The target is a glutaredoxin domain-containing protein from Atribacterota, possibly just one domain of it: MKKIMLYALSTCPFCTMAKKYFTNHQIAYESVDVDLLKEEEKEKAISEVQKISGRRAFPVIVIDDEVIVGYDELRIKEVLER

The starting binder is a 126-residue nanobody (VHH): QVQLVESGGGLVQAGDSLRLSCAASGRTFSNRLIAWFRQAPGKEREFVAAIIVLFGTTYYADSVRGRFTISKDNAKNTVNLRMNSLKSEDTAIYYCAATNSNAIMLDPNEADFDYWGQGTQVTVSS

Here is the predicted structure of the unmutated complex.
Amino acid sequence: MKKIMLYALSTCPFCTMAKKYFTNHQIAYESVDVDLLKEEEKEKAISEVQKISGRRAFPVIVIDDEVIVGYDELRIKEVLER
Amino acid sequence: QVQLVESGGGLVQAGDSLRLSCAASGRTFSNRLIAWFRQAPGKEREFVAAIIVLFGTTYYADSVRGRFTISKDNAKNTVNLRMNSLKSEDTAIYYCAATNSNAIMLDPNEADFDYWGQGTQVTVSS
Repeated sequence: MKKIMLYALSTCPFCTMAKKYFTNHQIAYESVDVDLLKEEEKEKAISEVQKISGRRAFPVIVIDDEVIVGYDELRIKEVLER
Repeated sequence: QVQLVESGGGLVQAGDSLRLSCAASGRTFSNRLIAWFRQAPGKEREFVAAIIVLFGTTYYADSVRGRFTISKDNAKNTVNLRMNSLKSEDTAIYYCAATNSNAIMLDPNEADFDYWGQGTQVTVSS
């Protein structure tokens, strides 16, 4: 069972697409809407996103040890099938 | 590969309007974040406006909000920037940019974009 974390913005259409992909395929995942966090938690989350992806862009999808920046359905499917 | 070509720049007077166009060759804009940046002499490139072509979702820098409008033209496969109420501070080279990924940035920065046009000069005289 793969561990999935989604860093998102609540207003981002690509982030919504990622959430729908996991929900529609009945894949368990954790997510955080970074823009809805309080100031301390928000800064920590943005710093983590920048550390793991090198960017301040969303979504960032972490599947075990793989990092996917942006919504890329083919890449997500490929990583899940490993 | 995406090739981007800007057009529509020129010399205008303060208060005038101007319309810039960005065309992509070979590939469609359909699911990309397309942005306009500008660079005034001696300054860094700064974000102006962006659109997610598929959704029509738009974003603006505070300095241009209410004066500039970014839009898409699906028939011509262009992204346009209509600039109203131009000020001398709007004088710059305007660049069209695109990213490889389906992503949104908190604070769009030139490093976030993968493809750039050569730019078109806008000069606003007082």

The site combines target helix residues Pro13, Phe14, Met17 and Ile46, strand residue Val69, and loop residues Leu9, Cys12, Arg55 to Pro59, Gly70 and Tyr71. Numbering is sequential along each chain rather than by an antibody scheme, and residues belong to the binder unless marked as the target's. All structures and outcomes here come from computation, and no affinity has been measured.

In the starting design, which is the first lead, CDR2 residues Ile52 and Phe55 cover the target's Pro13 and Phe14, with Phe55 also reaching its Met17. In CDR3, Asn102, Ile104 and Leu106 form backbone hydrogen bonds with target Tyr71, Phe58 and Arg56, respectively, and Asp107 makes a salt bridge to that arginine.

## Variant 1: position 109

N109R, in CDR3, is predicted to be neutral and is not kept. Asn109 has no stable contact, while the arginine brings its positive charge near target Arg56, and Ile104 picks up target Leu9. Any repulsion is apparently small or offset.

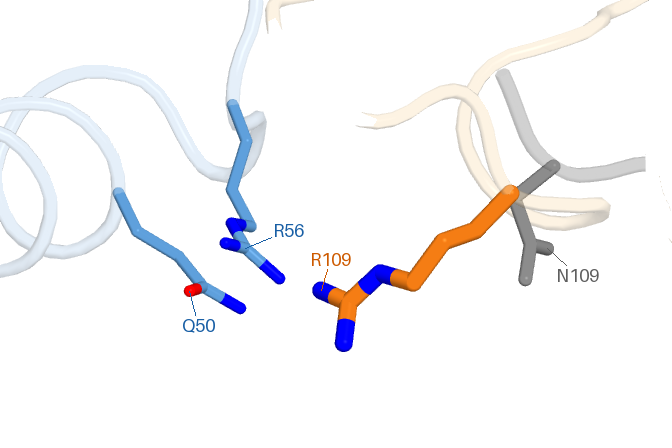
Close-up of N109R near target Gln50 and Arg56, with the old side chain in gray, the new one in orange and target residues in blue. These views use one predicted model apiece and draw its polar contacts as dashes; a bond that most other predictions lack is treated as absent in the text.

## Variant 2: position 108

For P108W, also in CDR3, the prediction is neutral, leaving the lead unchanged. Neither proline nor tryptophan holds a contact with the target, so the large ring appears to add no useful surface here.

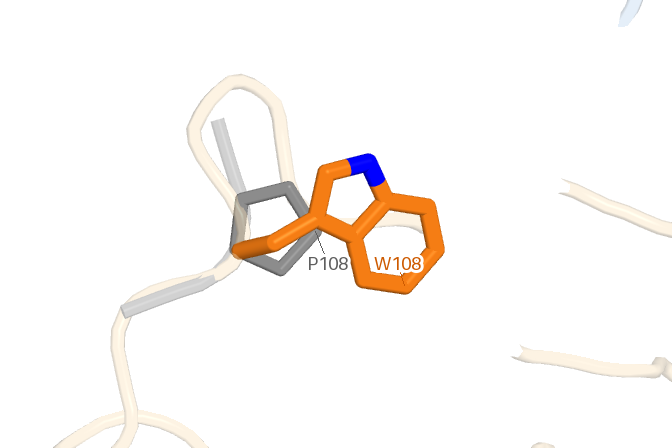
Close-up of P108W, with no target residue near enough to draw.

## Variant 3: positions 57, 101 and 112

T57S in CDR2, with S101G and D112Y in CDR3, is predicted to be strongly deleterious. Position 57 still grazes target Pro13, while Gly101 gives up serine's light touch on target Val69. Asp112 only brushes target Arg55, whereas tyrosine lies against it and hydrogen-bonds to the target's Arg56 backbone. Losing a negative charge near these arginines may outweigh the added contacts, though the substitutions are not separated.

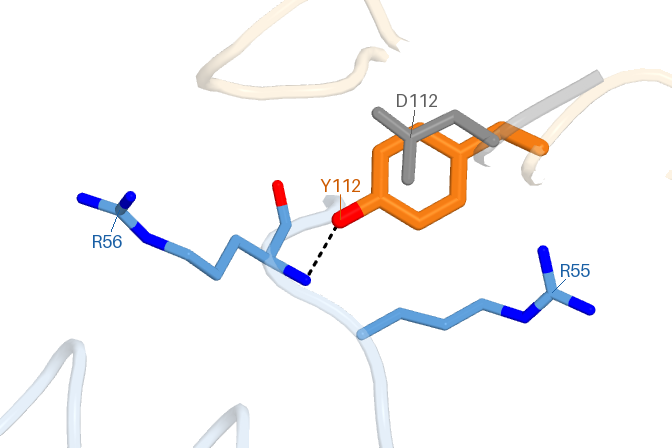
Close-up of D112Y with target Arg55 and Arg56.

## Variant 4: positions 52, 101 and 103

Combining I52T, S101P and A103Q is predicted to be deleterious. Replacing a lightly touching alanine, Gln103 hydrogen-bonds to target Arg55 and rests on target Ala57. However, Thr52 loses isoleucine's hold on target Pro13 and Phe14, Phe55 leaves target Met17, and Pro101 makes no lasting contact. Thinner cover over the hydrophobic helix is a plausible cost.

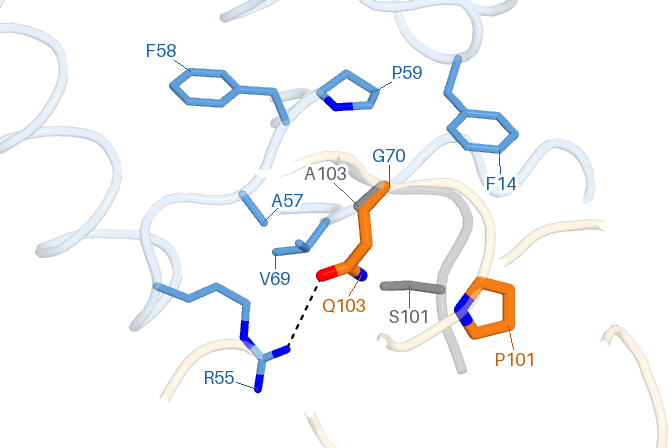
Close-up of A103Q and S101P with target residues including Arg55, Ala57 and Val69.

## Variant 5: position 104

I104Y comes out neutral in the prediction and is not adopted. Tyrosine keeps the packing on target Cys12 and the backbone bond to target Phe58, while trading target Phe14 for Leu9. The position seems to have room for an aromatic ring.

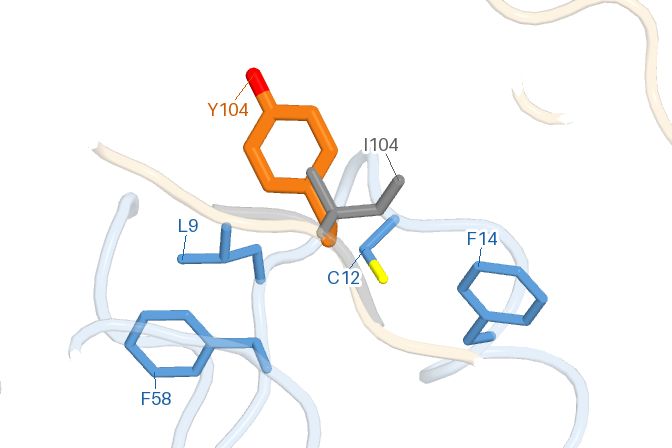
Close-up of I104Y with target Leu9, Cys12, Phe14 and Phe58.

## Variant 6: position 112

On its own, D112T is predicted to be strongly deleterious. Both residues merely skim target Arg55, so the contacts do not explain the drop. A reasonable inference is that the carboxylate's attraction to the nearby arginines matters even without a steady salt bridge.

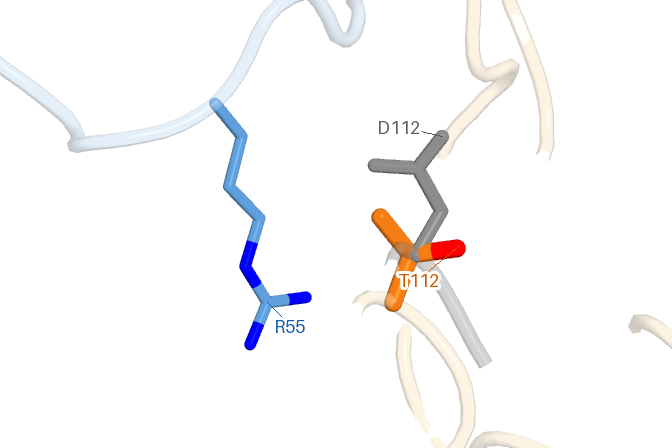
Close-up of D112T beside target Arg55.

## Variant 7: position 31

The CDR1 substitution N31L is predicted to be neutral, and the lead stands. Asparagine is at the fringe of target Phe14, and leucine settles on nothing, so its hydrophobic surface seems to go unused.

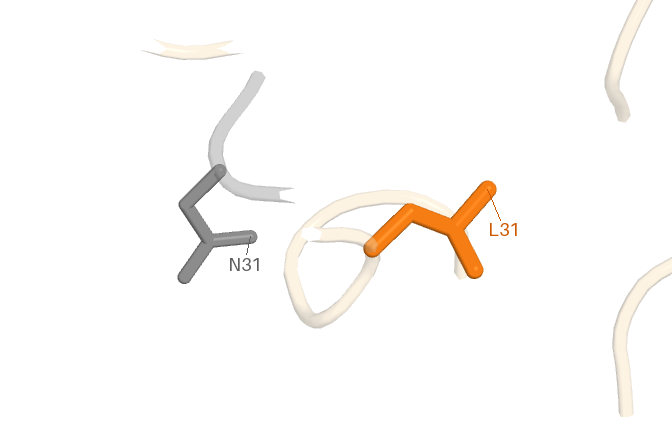
Close-up of N31L, with the old binder laid onto the new pose and no target residue near enough to draw.

## Variant 8: positions 55, 102 and 103

Together, F55Y, N102S and A103W are predicted to be deleterious. Tyr55 retains target Pro13 and Met17 but loses Phe14. Ser102 preserves asparagine's contacts, and Trp103 spreads over target Arg55, Ala57, Val69 and Gly70, far more than alanine covers. The extra bulk may strain the loop, but no single substitution can be blamed.

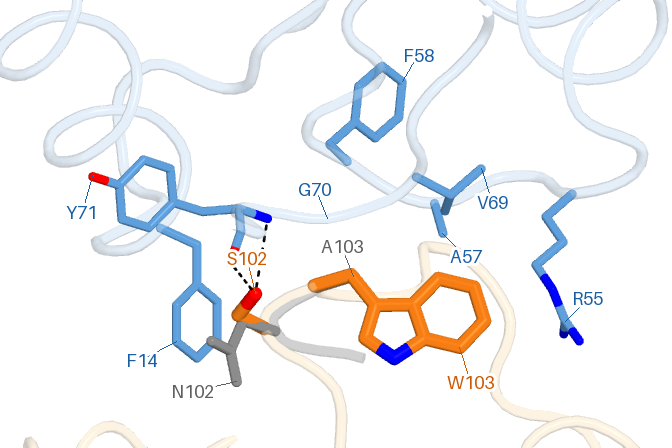
Close-up of N102S and A103W with target residues including Arg55, Val69, Gly70 and Tyr71.

## Variant 9: positions 102, 103 and 107

The prediction for N102T, A103G and D107S is deleterious. Thr102 keeps asparagine's interactions, and Gly103, like alanine, touches only lightly. Ser107 loses the salt bridge to target Arg56, and Leu106 loses its backbone bond to the same residue. That loosening may explain the result, despite a new salt bridge from Asp114 to target Arg55.

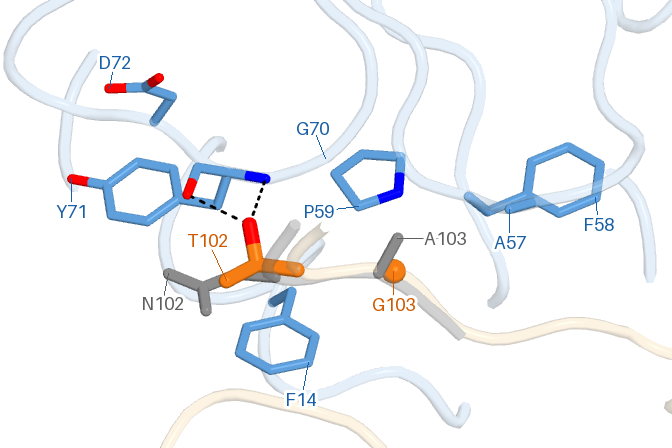
Close-up of N102T and A103G with target residues including Phe14, Gly70 and Tyr71.

## Variant 10: positions 102, 104 and 113

N102D, I104R and F113I, all in CDR3, are predicted to be strongly deleterious. Asp102 drops asparagine's extra hydrogen bond to the target's Tyr71 backbone. Arg104 gains one to target Thr11 but leaves target Phe14, and position 113 stays out of contact. Placing charges against a largely nonpolar surface could be costly, as could altering the loop's internal support at 113.

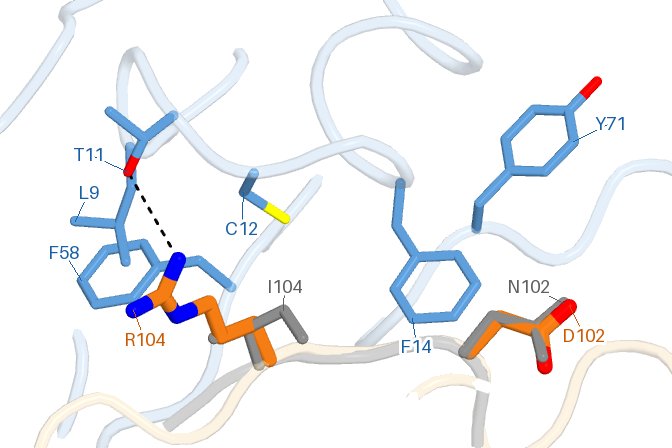
Close-up of I104R and N102D with target residues including Thr11, Cys12, Phe14 and Tyr71.

## Variant 11: positions 55, 103 and 106

F55G with A103P and L106F is predicted to be strongly deleterious. The complex cannot be placed reliably, so the new contacts are unknown. The set removes the ring covering target Pro13, Phe14 and Met17, constrains the CDR3 backbone, and enlarges the residue that fits against target Leu9, Ile46 and Phe58. Any of these could contribute.

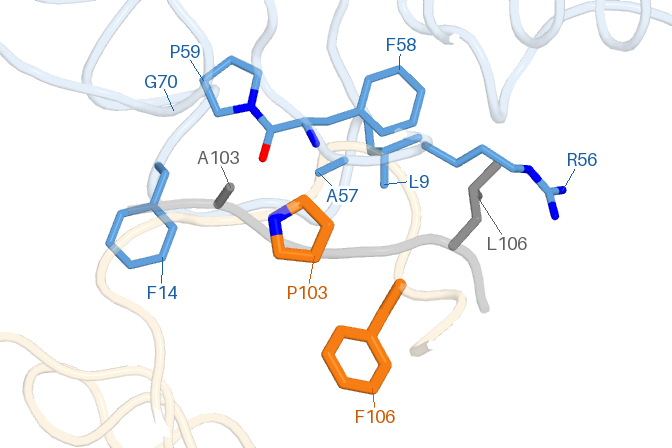
Close-up of A103P and L106F laid onto the earlier design's pose, with target residues including Leu9, Arg56 and Phe58.

## Variant 12: positions 57, 101 and 104

Introducing T57E, S101W and I104Q is predicted to be deleterious. Glu57 now presses on target Pro13 and Trp101 on target Arg55 and Val69, where the old residues make only glancing contact. Gln104 swaps target Phe14 for Leu9, as the neutral tyrosine does, so that swap alone is an unlikely cause. Burying polar groups may be the problem.

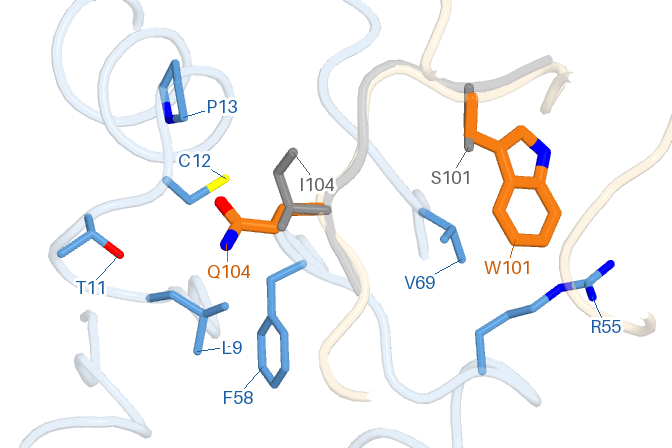
Close-up of I104Q and S101W with target residues including Leu9, Cys12, Arg55 and Val69.

## Variant 13: positions 103, 105 and 109

A103V, M105Y and N109R are jointly predicted to be beneficial, and this variant becomes the current lead. Faint contacts give way to firm packing, with Val103 on target Ala57 and Gly70 and Tyr105 on target Arg55 and Ala57. Arg109 sits near the like-charged target Arg55, and Phe55 loses target Phe14. Since N109R alone is neutral, a better fit at 103 and 105 is the likelier source, although neither is tested singly.

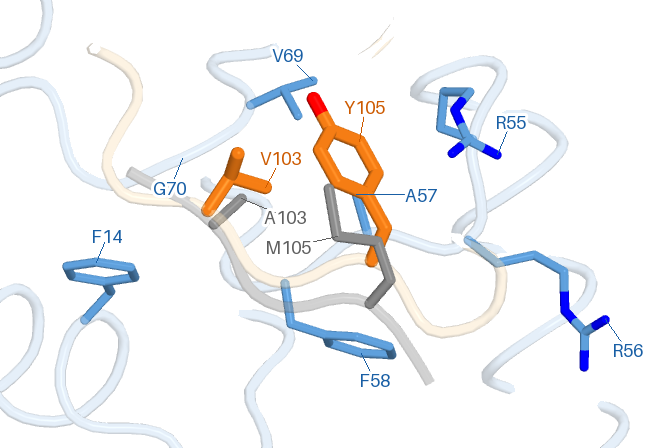
Close-up of A103V and M105Y with target residues including Arg55, Ala57 and Gly70.

## Variant 14: position 108

On the current lead, P108W is predicted to be beneficial and is carried forward. Both proline and tryptophan only graze target Arg55. Elsewhere, Asn31 gains target Phe14, Asn102 shifts from target Phe14 to Gly70, and Phe55 leaves target Met17. The same substitution is neutral on the starting design, which suggests an indirect effect that depends on the surrounding loop.

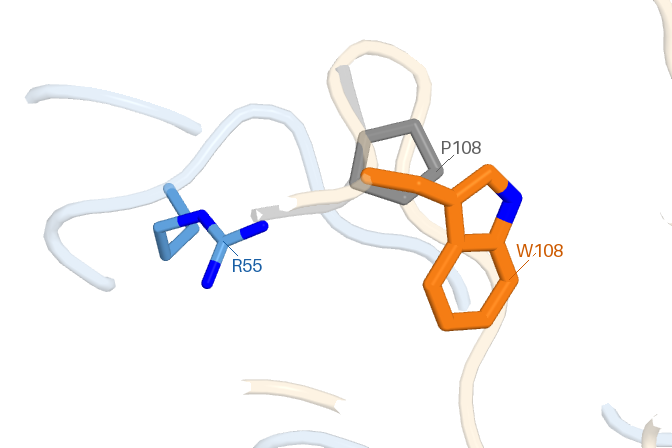
Close-up of P108W beside target Arg55.

## Variant 15: positions 32, 54 and 101

R32L in CDR1, L54S in CDR2 and S101K in CDR3 are predicted to be beneficial, and all three join the current lead. Positions 32 and 54 have no steady contact before or after, and 101 stays at the edge of target Phe14. Phe55 regains target Met17, Asn102 returns from target Gly70 to Phe14, and Ile104 adds target Leu9, while Asn31 lets go. The gain may come from how the loops settle, as the substituted residues' own contacts do not explain it.

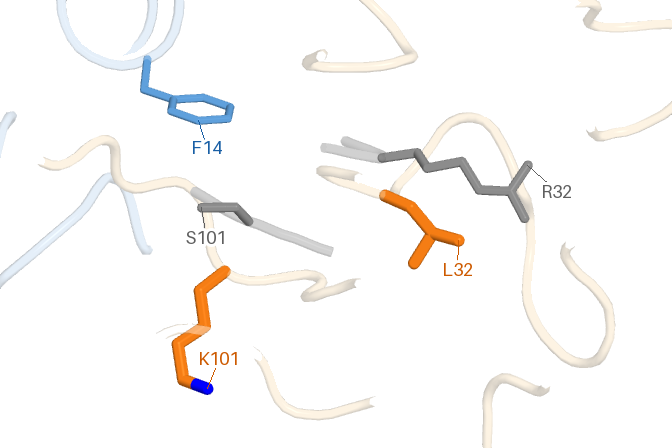
Close-up of S101K and R32L with target Phe14.

## Variant 16: positions 55, 109 and 112

Against the current lead, F55G, R109Y and D112N are predicted to be strongly deleterious. Glycine abandons target Pro13 and Met17, and Tyr109 loses arginine's packing on target Arg55. Asp112 forms a salt bridge to Arg55 of the target in this lead, which uncharged asparagine cannot replace. Both the hydrophobic and the charged contacts suffer, and their costs cannot be separated.

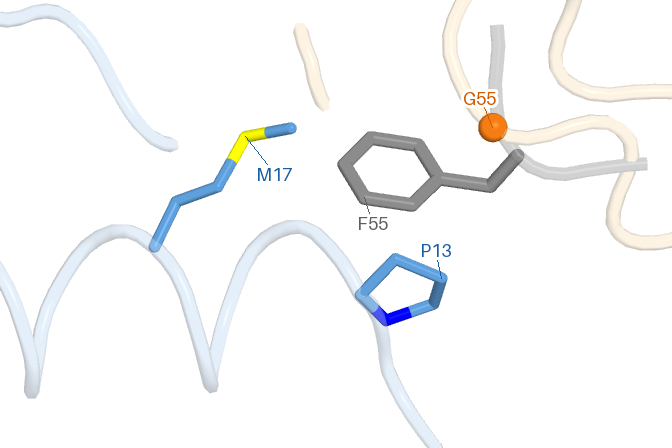
Close-up of F55G with target Pro13 and Met17.

## Variant 17: position 102

A neutral result is predicted for N102L, so Asn102 stays. Leucine keeps the packing on target Phe14 and Tyr71 and the backbone-to-backbone bond, losing only the extra hydrogen bond to the target's Tyr71 backbone. That bond appears dispensable, or is balanced by leucine's nonpolar surface.

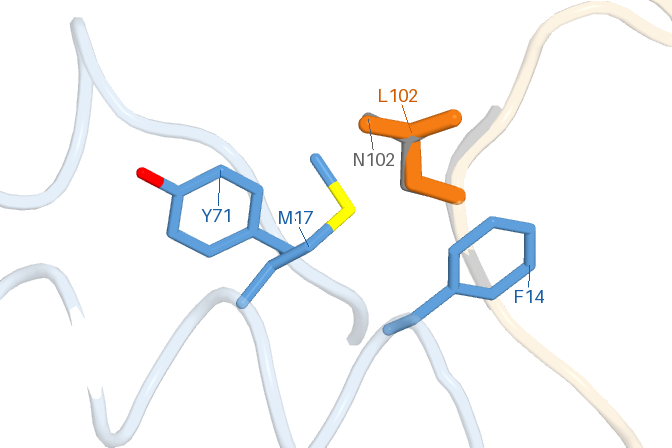
Close-up of N102L with target Phe14, Met17 and Tyr71.

## Variant 18: position 104

I104P alone is predicted to be strongly deleterious. Proline retains target Cys12 and Phe14 and a backbone bond to target Phe58, but loses isoleucine's packing on target Leu9 and Phe58. Its short, rigid ring probably fills the space poorly and restricts the loop at the center of the interface.

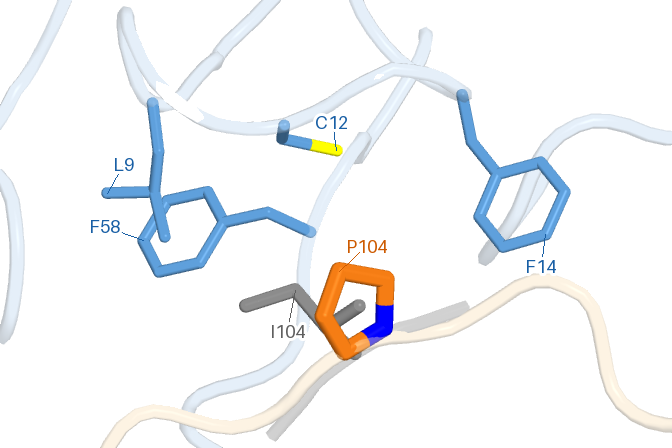
Close-up of I104P with target Leu9, Cys12, Phe14 and Phe58.

## Variant 19: positions 105, 109 and 112

The set Y105F, R109Y and D112N is predicted to be strongly deleterious. Phe105 keeps target Ala57, but all three positions lose target Arg55, including the salt bridge from 112. Lys101 also ends up near that positive charge. The result fits the earlier cost of removing Asp112, though the other substitutions may add to it.

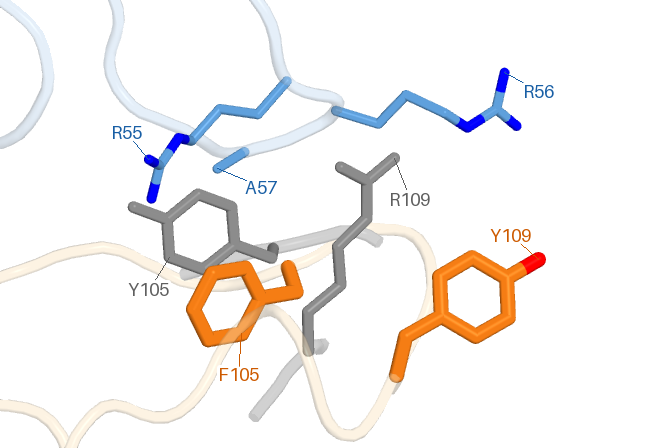
Close-up of Y105F and R109Y with target Arg55, Arg56 and Ala57.

## The final design

The best design overall is variant 15, which carries R32L, L54S, S101K, A103V, M105Y, P108W and N109R. It is predicted to be far better than the start, with a confidently modelled interface.

Its sequence is: QVQLVESGGGLVQAGDSLRLSCAASGRTFSNLLIAWFRQAPGKEREFVAAIIVSFGTTYYADSVRGRFTISKDNAKNTVNLRMNSLKSEDTAIYYCAATNKNVIYLDWREADFDYWGQGTQVTVSS

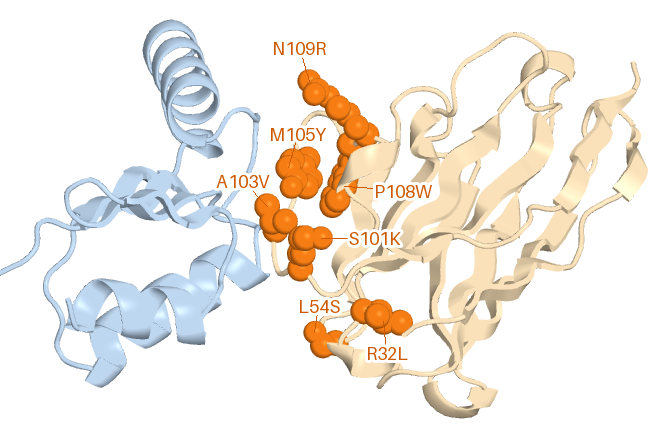
The whole final complex, with the target in pale blue, the binder in pale orange and side chains that differ from the start as orange spheres.

## What the target wants

The predictions favor hydrophobic cover over the target's Pro13, Phe14 and Met17, supplied by Leu33, Ile52 and Phe55, with Thr57 at the edge. Every variant that shrinks 52 or 55 fares worse, though always alongside other substitutions.

They also favor a CDR3 whose backbone pairs with target Tyr71, Phe58 and Arg56 through positions 102, 104 and 106. Position 102 accepts asparagine or leucine. Position 104 suits a sizeable, mostly nonpolar residue, with isoleucine and tyrosine comparable on the starting design. Leu106 packs against target Ile46 and Phe58, while compact Val103 and aromatic Tyr105 fit along the target's Gly70 and Arg55 to Ala57. Trp108 helps only in the remodelled loop.

Around target Arg55 and Arg56, the models favor acidic partners. Asp107 and Asp112 both bridge to the target's Arg55 in the final design, and every replacement of Asp112 accompanies a large predicted loss. The clearest things to avoid are removing that charge and placing proline at 104. Polar or charged residues at 104 and very bulky ones at 103 are also suspect, on the weaker evidence of combined substitutions.